# A nanobody against a Rheinheimera nuclear transport factor 2 family protein

Target sequence: MISLNPTIASYWHAFNRHDTEALLSCFDPEAVLLYQNQIWVGCADIQRWQHQHQQQLQLVGAAEQAGQTLVQAKAGQQVWCYMFALQDGKISRLIVEPGVAA

Starting nanobody: QVQLVESGGGLVQAGGSLRLSCAASGFTFRIAAMAWYRQAPGKEREWVAAIPAGGDNARYADSVKGRFTISRDNAKNTVYLQMNSLKPEDTAVYYCNVLELTPGYEMRDYWGQGTQVTVSA

Here is the predicted structure of the unmutated complex.
């Protein structure tokens, strides 16, 4: 069982349920999402990003590093690395990159 | 060590133009996303524009769309903000920002010292 910060756990629950309102509530109003060199800033951008990137992701692992949370997740055979930074209980920065699968 | 040094601010009349520069060092600039933020007196800092490492698909806050252009020169490790049709409400300290992902998957978020832009009516 993967133990996650409550905000990040809520992010994954909302993401996999396609619950846009719950997903956006996890983010700071000016949160920055970097997705494979695409930049999305703020709730309106992140909502558009979610609409274009709807997948079911299976959490594979998580680790805390330098006050940040790294989550590995799979969509089929693809592994993704999510790096979360929180500020005041909200996601302030999120970087998503393809993972190097073990 | 990461350094971001903004320049090009100043006093300009409404309708005028300024070009801000942010010279970067201490990280691999060409693979980093860069952004501009601003903070007016008595207000919270707000995002203005962002540009990915590849330079395509820059993003802008609604209040500056069509007037401001973010660009980058990877050979000079510099990001720019061209500000046209300036308005008094653009008066603020402008900050350069970088969000870096290290090879070890550590996220680093750095800010410059800021440059003052004052737009008189």
């Amino acid at each position: 069982m993967i133990s996650l910060n409550p905000t990040i756990a809520s992010y994954w629950h909302a993401f996999n349920r396609h619950d846009t309102e719950a997903l956006l509530s996890c983010f700071d109003p000016e949160a920055v999402l970097l997705y494979q060199n695409q930049i999305w800033v703020g709730c309106a951008d992140i909502q558009r990003w979610q609409h274009q990137h709807q997948q079911q992701l299976q959490l594979v692992g998580a680790a805390e590093q330098a006050g940040q949370t790294l989550v590995q997740a799979k969509a089929g055979q693809q592994v993704w690395c999510y790096m979360f930074a929180l500020q005041d209980g909200k996601i302030s920065r999120l970087i998503v990159e393809p993972g190097v699968a073990a | 060590q990461v350094q971001l040094v903004e320049s090009g601010g100043g006093l300009v009349q409404a309708g005028g133009s300024l070009r801000l520069s942010c010279a970067a060092s201490g990280f691999t600039f060409r693979i980093a996303a860069m952004a501009w933020y601003r903070q007016a007196p008595g207000k919270e800092r707000e995002w203005v524009a962002a540009i990915p490492a590849g330079g395509d698909n820059a993003r802008y806050a609604d209040s500056v769309k069509g007037r401001f252009t973010i660009s980058r020169d990877n050979a000079k490790n510099t990001v720019y903000l061209q500000m046209n049709s300036l308005k008094p409400e653009d008066t603020a300290v402008y900050y350069c920002n970088v969000l870096e992902l290290t090879p070890g998957y550590e996220m680093r978020d750095y800010w410059g010292q800021g440059t003052q832009v004052t737009v008189s009516a």

The site on the target, a nuclear transport factor 2 family protein from Rheinheimera, lay mostly on β-strands. The nanobody's CDR1, CDR2 and framework Trp47 covered target Leu34, Ile39 and Val41, while CDR3 lay across target Met83, Arg93 and Ile95. Numbering is sequential along each chain and follows no antibody scheme.

All structures were computed, and every outcome reflects a prediction about the interface rather than a measured affinity. Each design was made from, and compared with, the best one so far, called the baseline.

## CDR3 and the edge of CDR2

The first design changed Leu99 to Gln and Glu106 to Asp in CDR3. The leucine had rested against target Leu34, Arg93 and Ile95, and the glutamate against target Ala66. The pair came out far behind in the prediction, with no reliable binding pose. A polar amide on that largely hydrophobic patch was a plausible cause, although the two replacements were not separated.

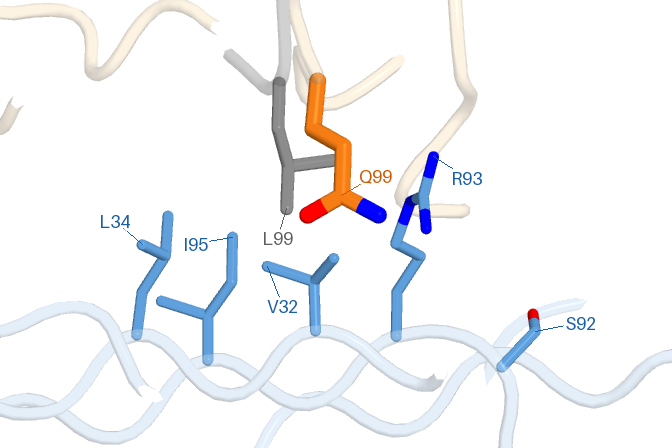
Leu99 to Gln, overlaid on the baseline pose, with the old side chain gray, the new one orange, and target residues including Leu34, Arg93 and Ile95 blue. In every panel, a dashed line is a polar contact in that particular model; the text counts only contacts that most of the models share.

In CDR2, Asn57 to Thr replaced a residue that had no consistent contact with the target. The ranking was essentially unchanged, and the baseline stayed. Threonine only grazed target Ile39, so there was apparently little to gain or lose.

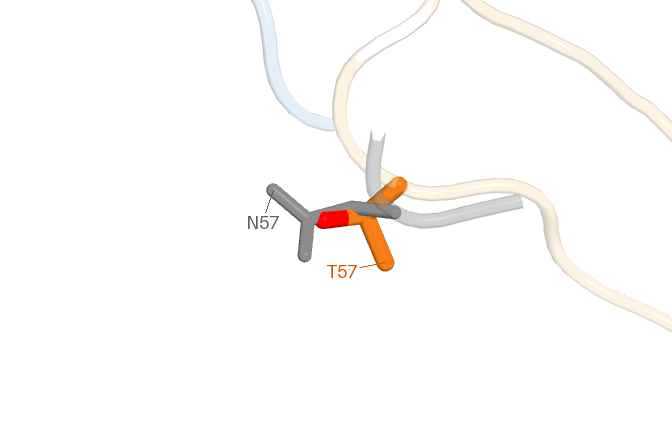
Asn57 to Thr, with no target residue near enough to be drawn.

Leu99 to Ser altered just the residue facing target Leu34, Arg93 and Ile95. This design ranked far lower and could not be placed confidently on the target. Serine is small and polar, and together with the glutamine result this suggested that position 99 needed hydrophobic bulk.

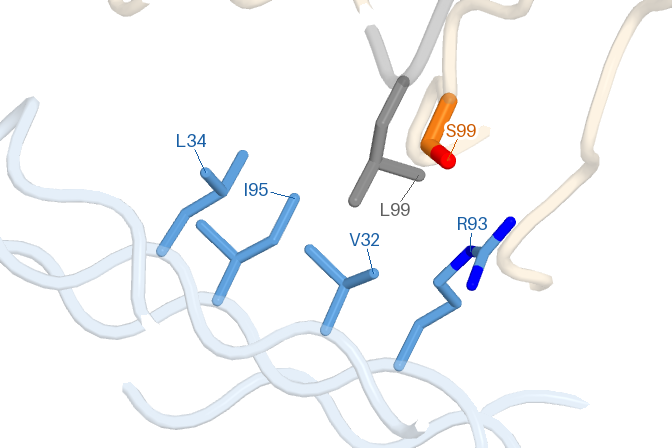
Leu99 to Ser, overlaid on the baseline pose beside target Val32, Leu34, Arg93 and Ile95.

Further along CDR3, Tyr105 to Val replaced a ring that lay against target Met83. The predicted effect was strongly negative, and no convincing pose emerged. Methionine packs well against aromatic rings, and valine, though hydrophobic, probably lacked the reach and surface to substitute.

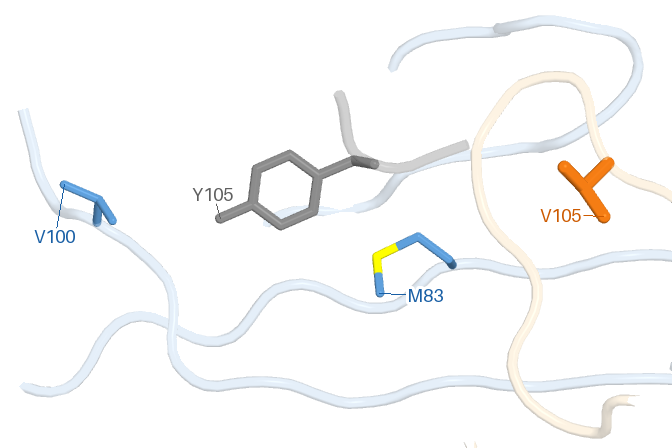
Tyr105 to Val, overlaid on the baseline pose near target Met83 and Val100.

## Around target Ile39 and Met83

Pro52 to Ser changed a CDR2 residue that sat on target Ile39. The replacement was predicted to weaken binding. Serine only brushed target Asn37 and Ile39. Elsewhere, binder Ala33 lost target Leu34, Leu99 lost target Ile95, and Gly104 lost its backbone hydrogen bond to target Gln65. Poorer packing at this spot may have loosened the wider interface.

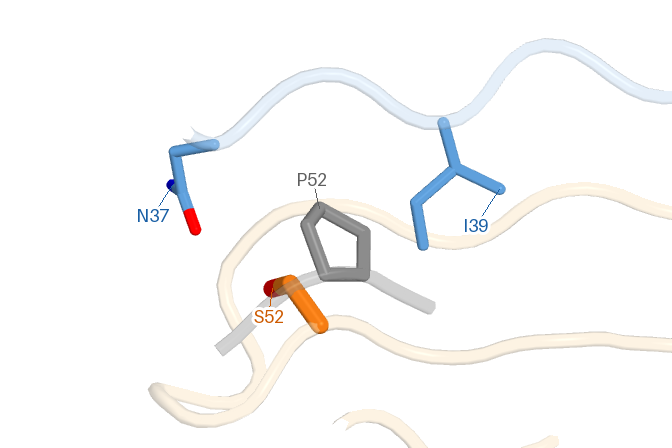
Pro52 to Ser beside target Asn37 and Ile39.

Ala33 to Lys in CDR1 came with Gly104 to Gln in CDR3. The alanine had touched target Leu34 and Ile39, and the glycine backbone had hydrogen-bonded to target Gln65. The design fell far behind in the prediction, its placement uncertain. A long, charged lysine probably fitted poorly where a methyl group had sat, but the glutamine may also have contributed.

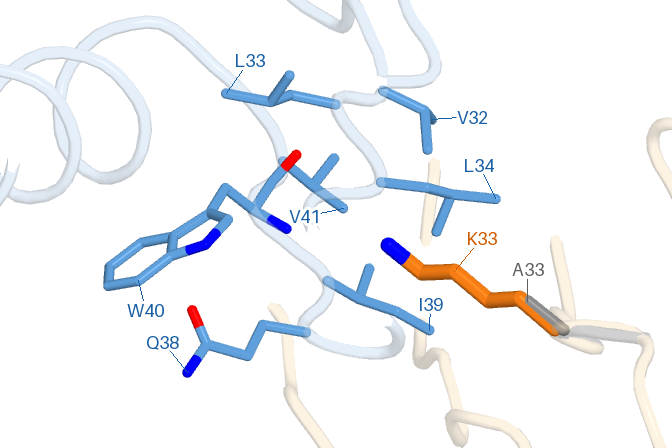
Ala33 to Lys, overlaid on the baseline pose among target residues including Val32, Leu34 and Ile39.

Tyr105 to Thr put a small polar side chain in place of the ring on target Met83. It was predicted to destabilize the complex greatly, and gave no dependable pose. A hydroxyl on a short branched side chain evidently could not stand in for tyrosine either, which pointed to the size or aromatic character of the ring.

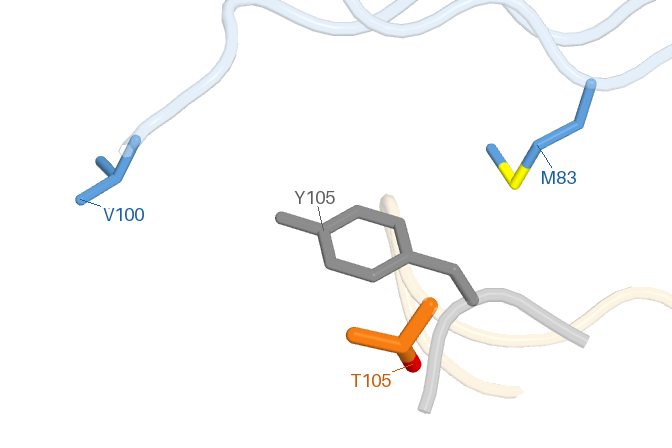
Tyr105 to Thr near target Met83 and Val100.

Pro52 to Asn again replaced the proline on target Ile39. This design ranked higher and became the baseline. Asn52 kept that contact, lay against target Asn37 and hydrogen-bonded to its backbone, while binder Asn57 gained a hydrogen bond to the backbone of target Ile39. The amide apparently reached a partner that the shorter serine could not.

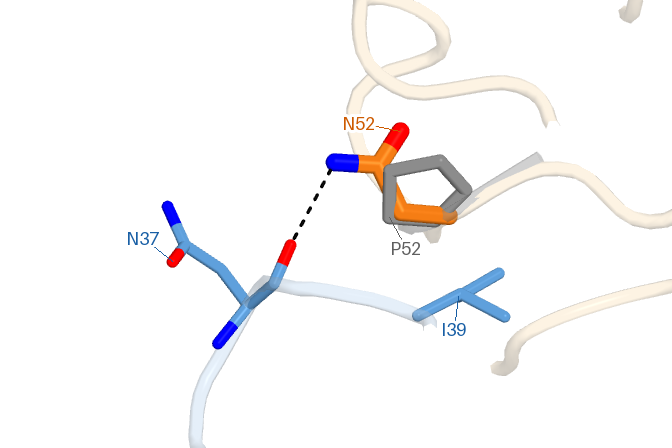
Pro52 to Asn beside target Asn37 and Ile39.

## The alanines and the salt bridges

The next design combined Ala33 to Glu with Asp109 to Glu. In the baseline, Ala33 touched target Leu34, and Asp109 of CDR3 formed a salt bridge with target Arg93. The predicted effect was large and negative, leaving no trustworthy pose. Burying a charge at position 33 could explain it, as could disturbing the salt bridge with a longer side chain.

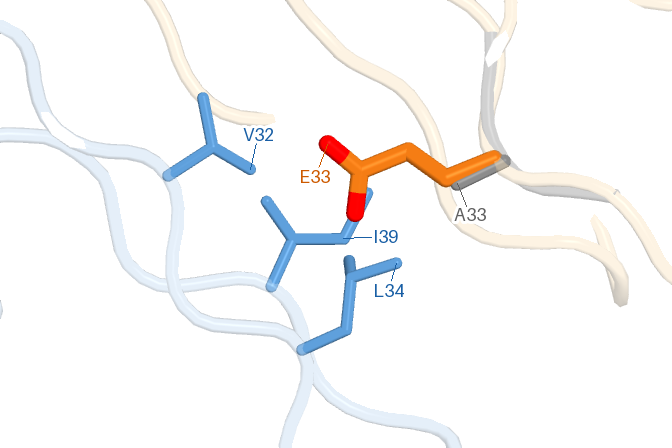
Ala33 to Glu, overlaid on the baseline pose near target Val32, Leu34 and Ile39.

Ala50 to Glu and Arg59 to Ser both changed CDR2 residues resting on target Ile39. The arginine also paired with target Asp45, close to the like charge of target Arg48. The design ranked far lower, with no well-defined complex. It added a carboxylate beside a hydrophobic residue and removed a salt bridge, and either might have been responsible.

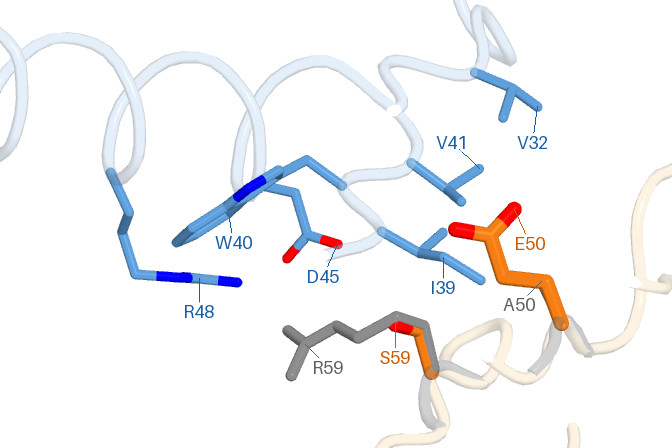
Arg59 to Ser and Ala50 to Glu, overlaid on the baseline pose near target Ile39, Val41, Asp45 and Arg48.

## CDR2 and CDR3 along the strands

Asn57 to Gln was paired with Met107 to Ile. Asn57 had bonded to the backbone of target Ile39. Met107, in CDR3, had contacted target Gln68, Met83, Phe84, Ala85, Arg93 and Ile95, with a backbone hydrogen bond to that glutamine. The pair came out ahead in the prediction, and both were carried forward.

Gln57 kept its hydrogen bond and added packing against target Gln38 and Ile39, while Ile107 gave up only target Phe84 and Ala85. Binder Arg59 gained a hydrogen bond to the backbone of target Ile39 and was no longer close to target Arg48, and binder Leu99 reached target Val32. A closer CDR2 fit may have helped, but neither replacement could be credited alone.

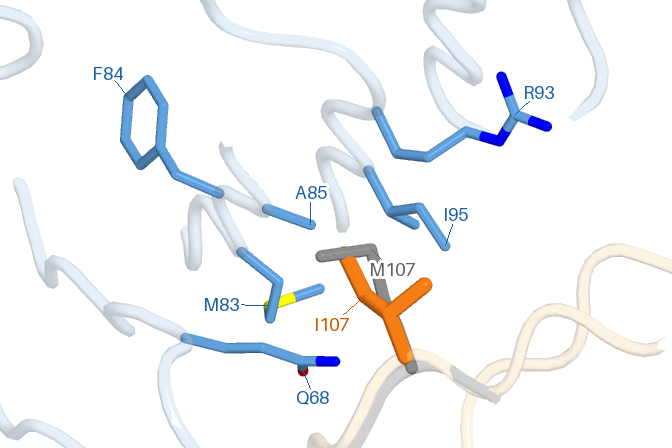
Met107 to Ile among target Gln68, Met83, Phe84, Ala85, Arg93 and Ile95.

Gly104 to Ser added a side chain where the glycine now only skimmed target Gln65. The prediction was level with the baseline, which was retained. Serine found no steady partner, suggesting a peripheral position.

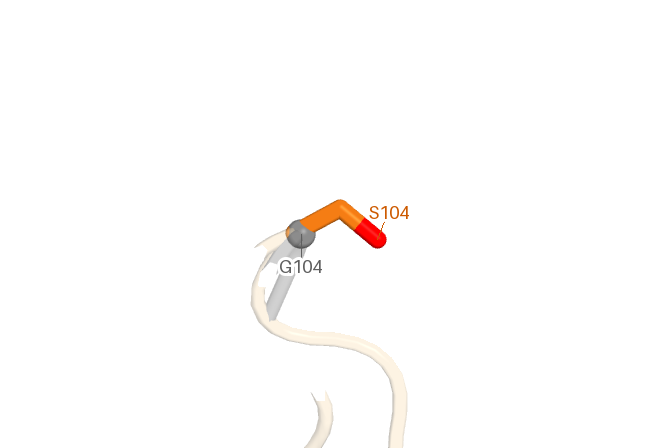
Gly104 to Ser, with no target residue near enough to be drawn.

Met34 to Ala in CDR1 accompanied Leu99 to Ile. The methionine had no regular target contact, whereas the leucine touched target Val32, Leu34, Arg93 and Ile95. Together they were predicted to strengthen binding, and this became the baseline.

Ala34 also stayed clear of the target, and Ile99 kept only target Val32 and Arg93. Binder Arg30 gained a salt bridge with target Glu97, and binder Asn97 a hydrogen bond to target Arg93. Against that, Ile107 stopped packing against target Gln68, and Arg59 again approached target Arg48. Isoleucine preserved the hydrophobic character that serine and glutamine lacked, and the gain may have come from a subtle resettling caused by either replacement.

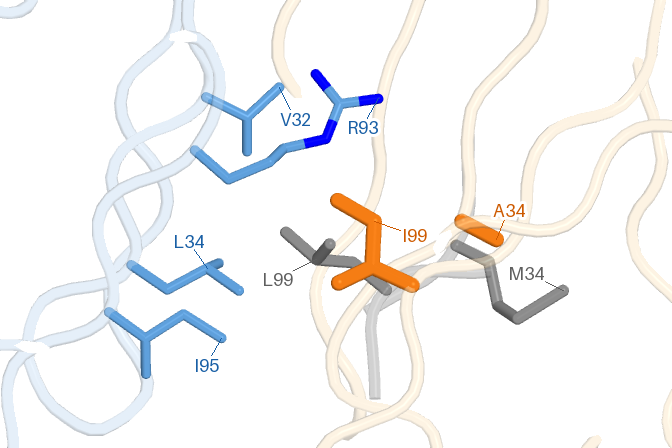
Leu99 to Ile and Met34 to Ala, with target Val32, Leu34, Arg93 and Ile95.

## The helix contact and the flanking loops

Arg59 to Phe replaced the side chain that lay across target Ile39 and Val41 and paired with Asp45 on the target's helix. A large loss of binding strength was predicted. Phenylalanine touched target Val41 and Asp45 but could form no salt bridge. Binder Tyr37 also lost a hydrogen bond to target Arg93, and Tyr105 lost contact with target Cys81. The charge pair apparently outweighed any repulsion from target Arg48.

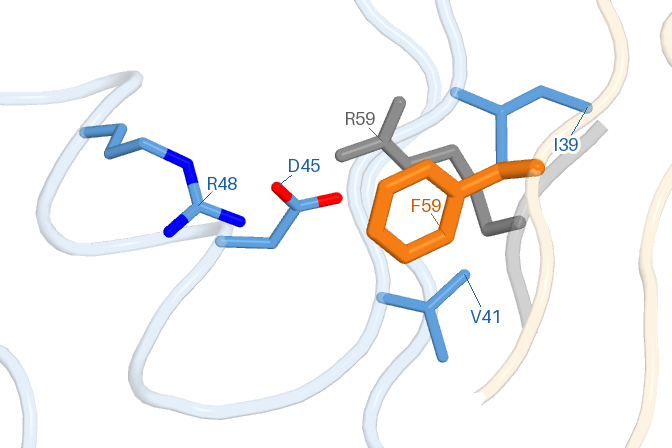
Arg59 to Phe beside target Ile39, Val41, Asp45 and Arg48.

In CDR3, Leu101 to Phe was combined with Gly104 to Thr. The leucine had sat on target Met83 and Ile95, with the glycine just within reach of target Gln65. The predicted effect was neutral, so neither was kept. Phe101 held the same contacts and extended to target Glu97, and the Thr104 backbone hydrogen-bonded to target Gln65. The contacts did not explain why these additions brought no benefit.

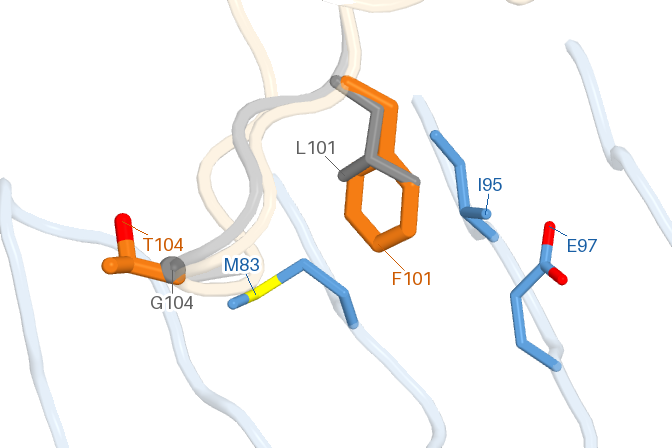
Leu101 to Phe and Gly104 to Thr, with target Met83, Ile95 and Glu97.

Ala32 to Val in CDR1 came with Asn52 to Lys. The alanine had lightly touched target Leu34 and Ile95, and the asparagine had bonded to the backbone of target Asn37 while resting on target Ile39. This design ranked about the same and was not adopted. Val32 met target Leu34, Lys52 lay along target Leu34, Asn37 and Ile39, and Gln57 regained target Gln38. That packing may have offset the loss of the hydrogen bonds from binder Asn52 and Tyr37, and of Tyr105's contact with target Cys81.

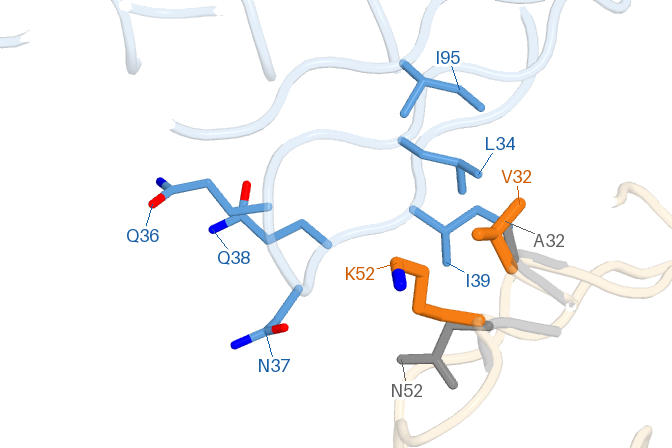
Asn52 to Lys and Ala32 to Val near target residues including Leu34, Asn37, Ile39 and Ile95.

## CDR3 over target Met83 and Ile95

Gly104 to Ser was combined with Ile107 to Val. The glycine had grazed target Gln65, and the isoleucine had covered target Met83, Arg93 and Ile95, its backbone bonded to target Gln68. The prediction hardly moved, and the baseline stood. Ser104 remained marginal, Val107 lost only target Met83, and Tyr105 slipped off target Cys81. A smaller hydrophobic residue seemed sufficient at position 107.

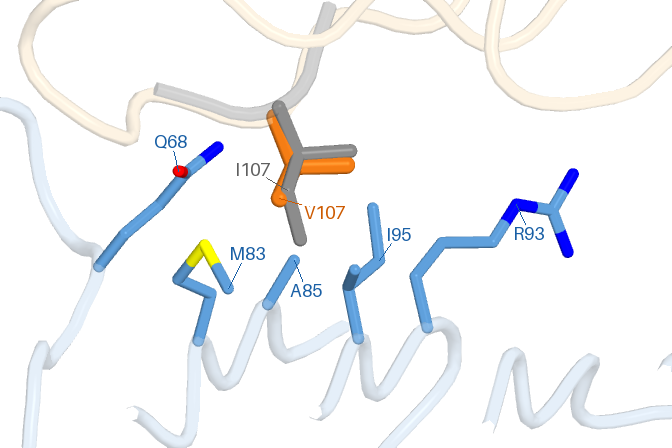
Ile107 to Val among target Gln68, Met83, Ala85, Arg93 and Ile95.

Tyr105 to Ser and Ile107 to Lys replaced the ring on target Leu70, Cys81 and Met83, and the isoleucine on target Met83, Arg93 and Ile95. The design came out far behind in the prediction. The nanobody shifted, bringing Ser105 to target Gln72 and Lys107 to target Met83 and Glu97. Binder Glu44 bonded to target Gln87 near the like charge of target Asp88, and Trp47 met target Val32. The polar links to target Glu30, Gln68 and Glu97 were lost, as was Tyr37's to target Arg93. Removing both hydrophobic side chains probably left CDR3 unanchored.

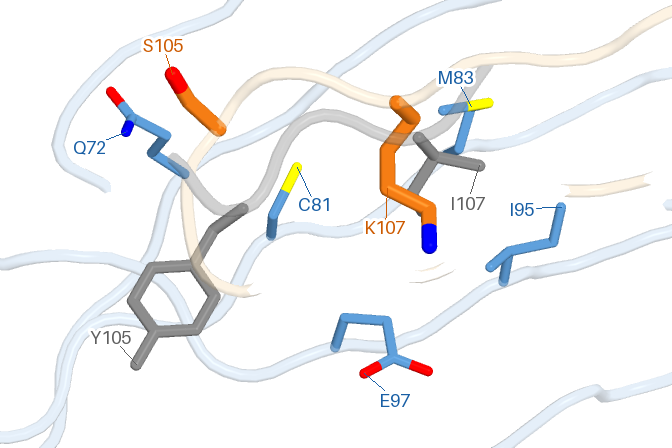
Ile107 to Lys and Tyr105 to Ser, with the old binder overlaid on the new pose near target Gln72, Cys81, Met83, Ile95 and Glu97.

## The interface as a whole

The best design carried Met34 to Ala, Pro52 to Asn, Asn57 to Gln, Leu99 to Ile and Met107 to Ile. It ranked far higher than the start, with a confidently predicted interface.

Final sequence: QVQLVESGGGLVQAGGSLRLSCAASGFTFRIAAAAWYRQAPGKEREWVAAINAGGDQARYADSVKGRFTISRDNAKNTVYLQMNSLKPEDTAVYYCNVIELTPGYEIRDYWGQGTQVTVSA

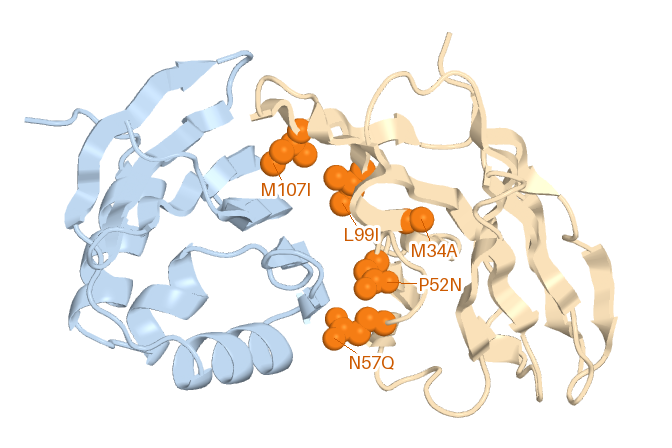
The final complex, with the target pale blue, the binder pale orange and the side chains that differ from the start as orange spheres.

The predictions favored a hydrophobic CDR3 over the target's strands: Leu or Ile at 99, Leu or Phe at 101, tyrosine at 105, and Ile or Val at 107. In CDR2 they favored side chains long enough to engage target Asn37 to Ile39, as Asn52 and Gln57 did through the target's backbone. Around this packing, binder Arg59, Asp109 and Arg30 paired with target Asp45, Arg93 and Glu97 respectively, though only Arg59 was tested alone. Framework Tyr37 and Trp47 added hydrogen bonds, and position 104 tolerated Ser or Thr.

The predictions disfavored polar residues at 99, short side chains at 105, serine at 52 and loss of the arginine at 59. On the weaker evidence of paired replacements, they also favored keeping the small alanines at 33 and 50, and keeping charge away from those positions and from 107.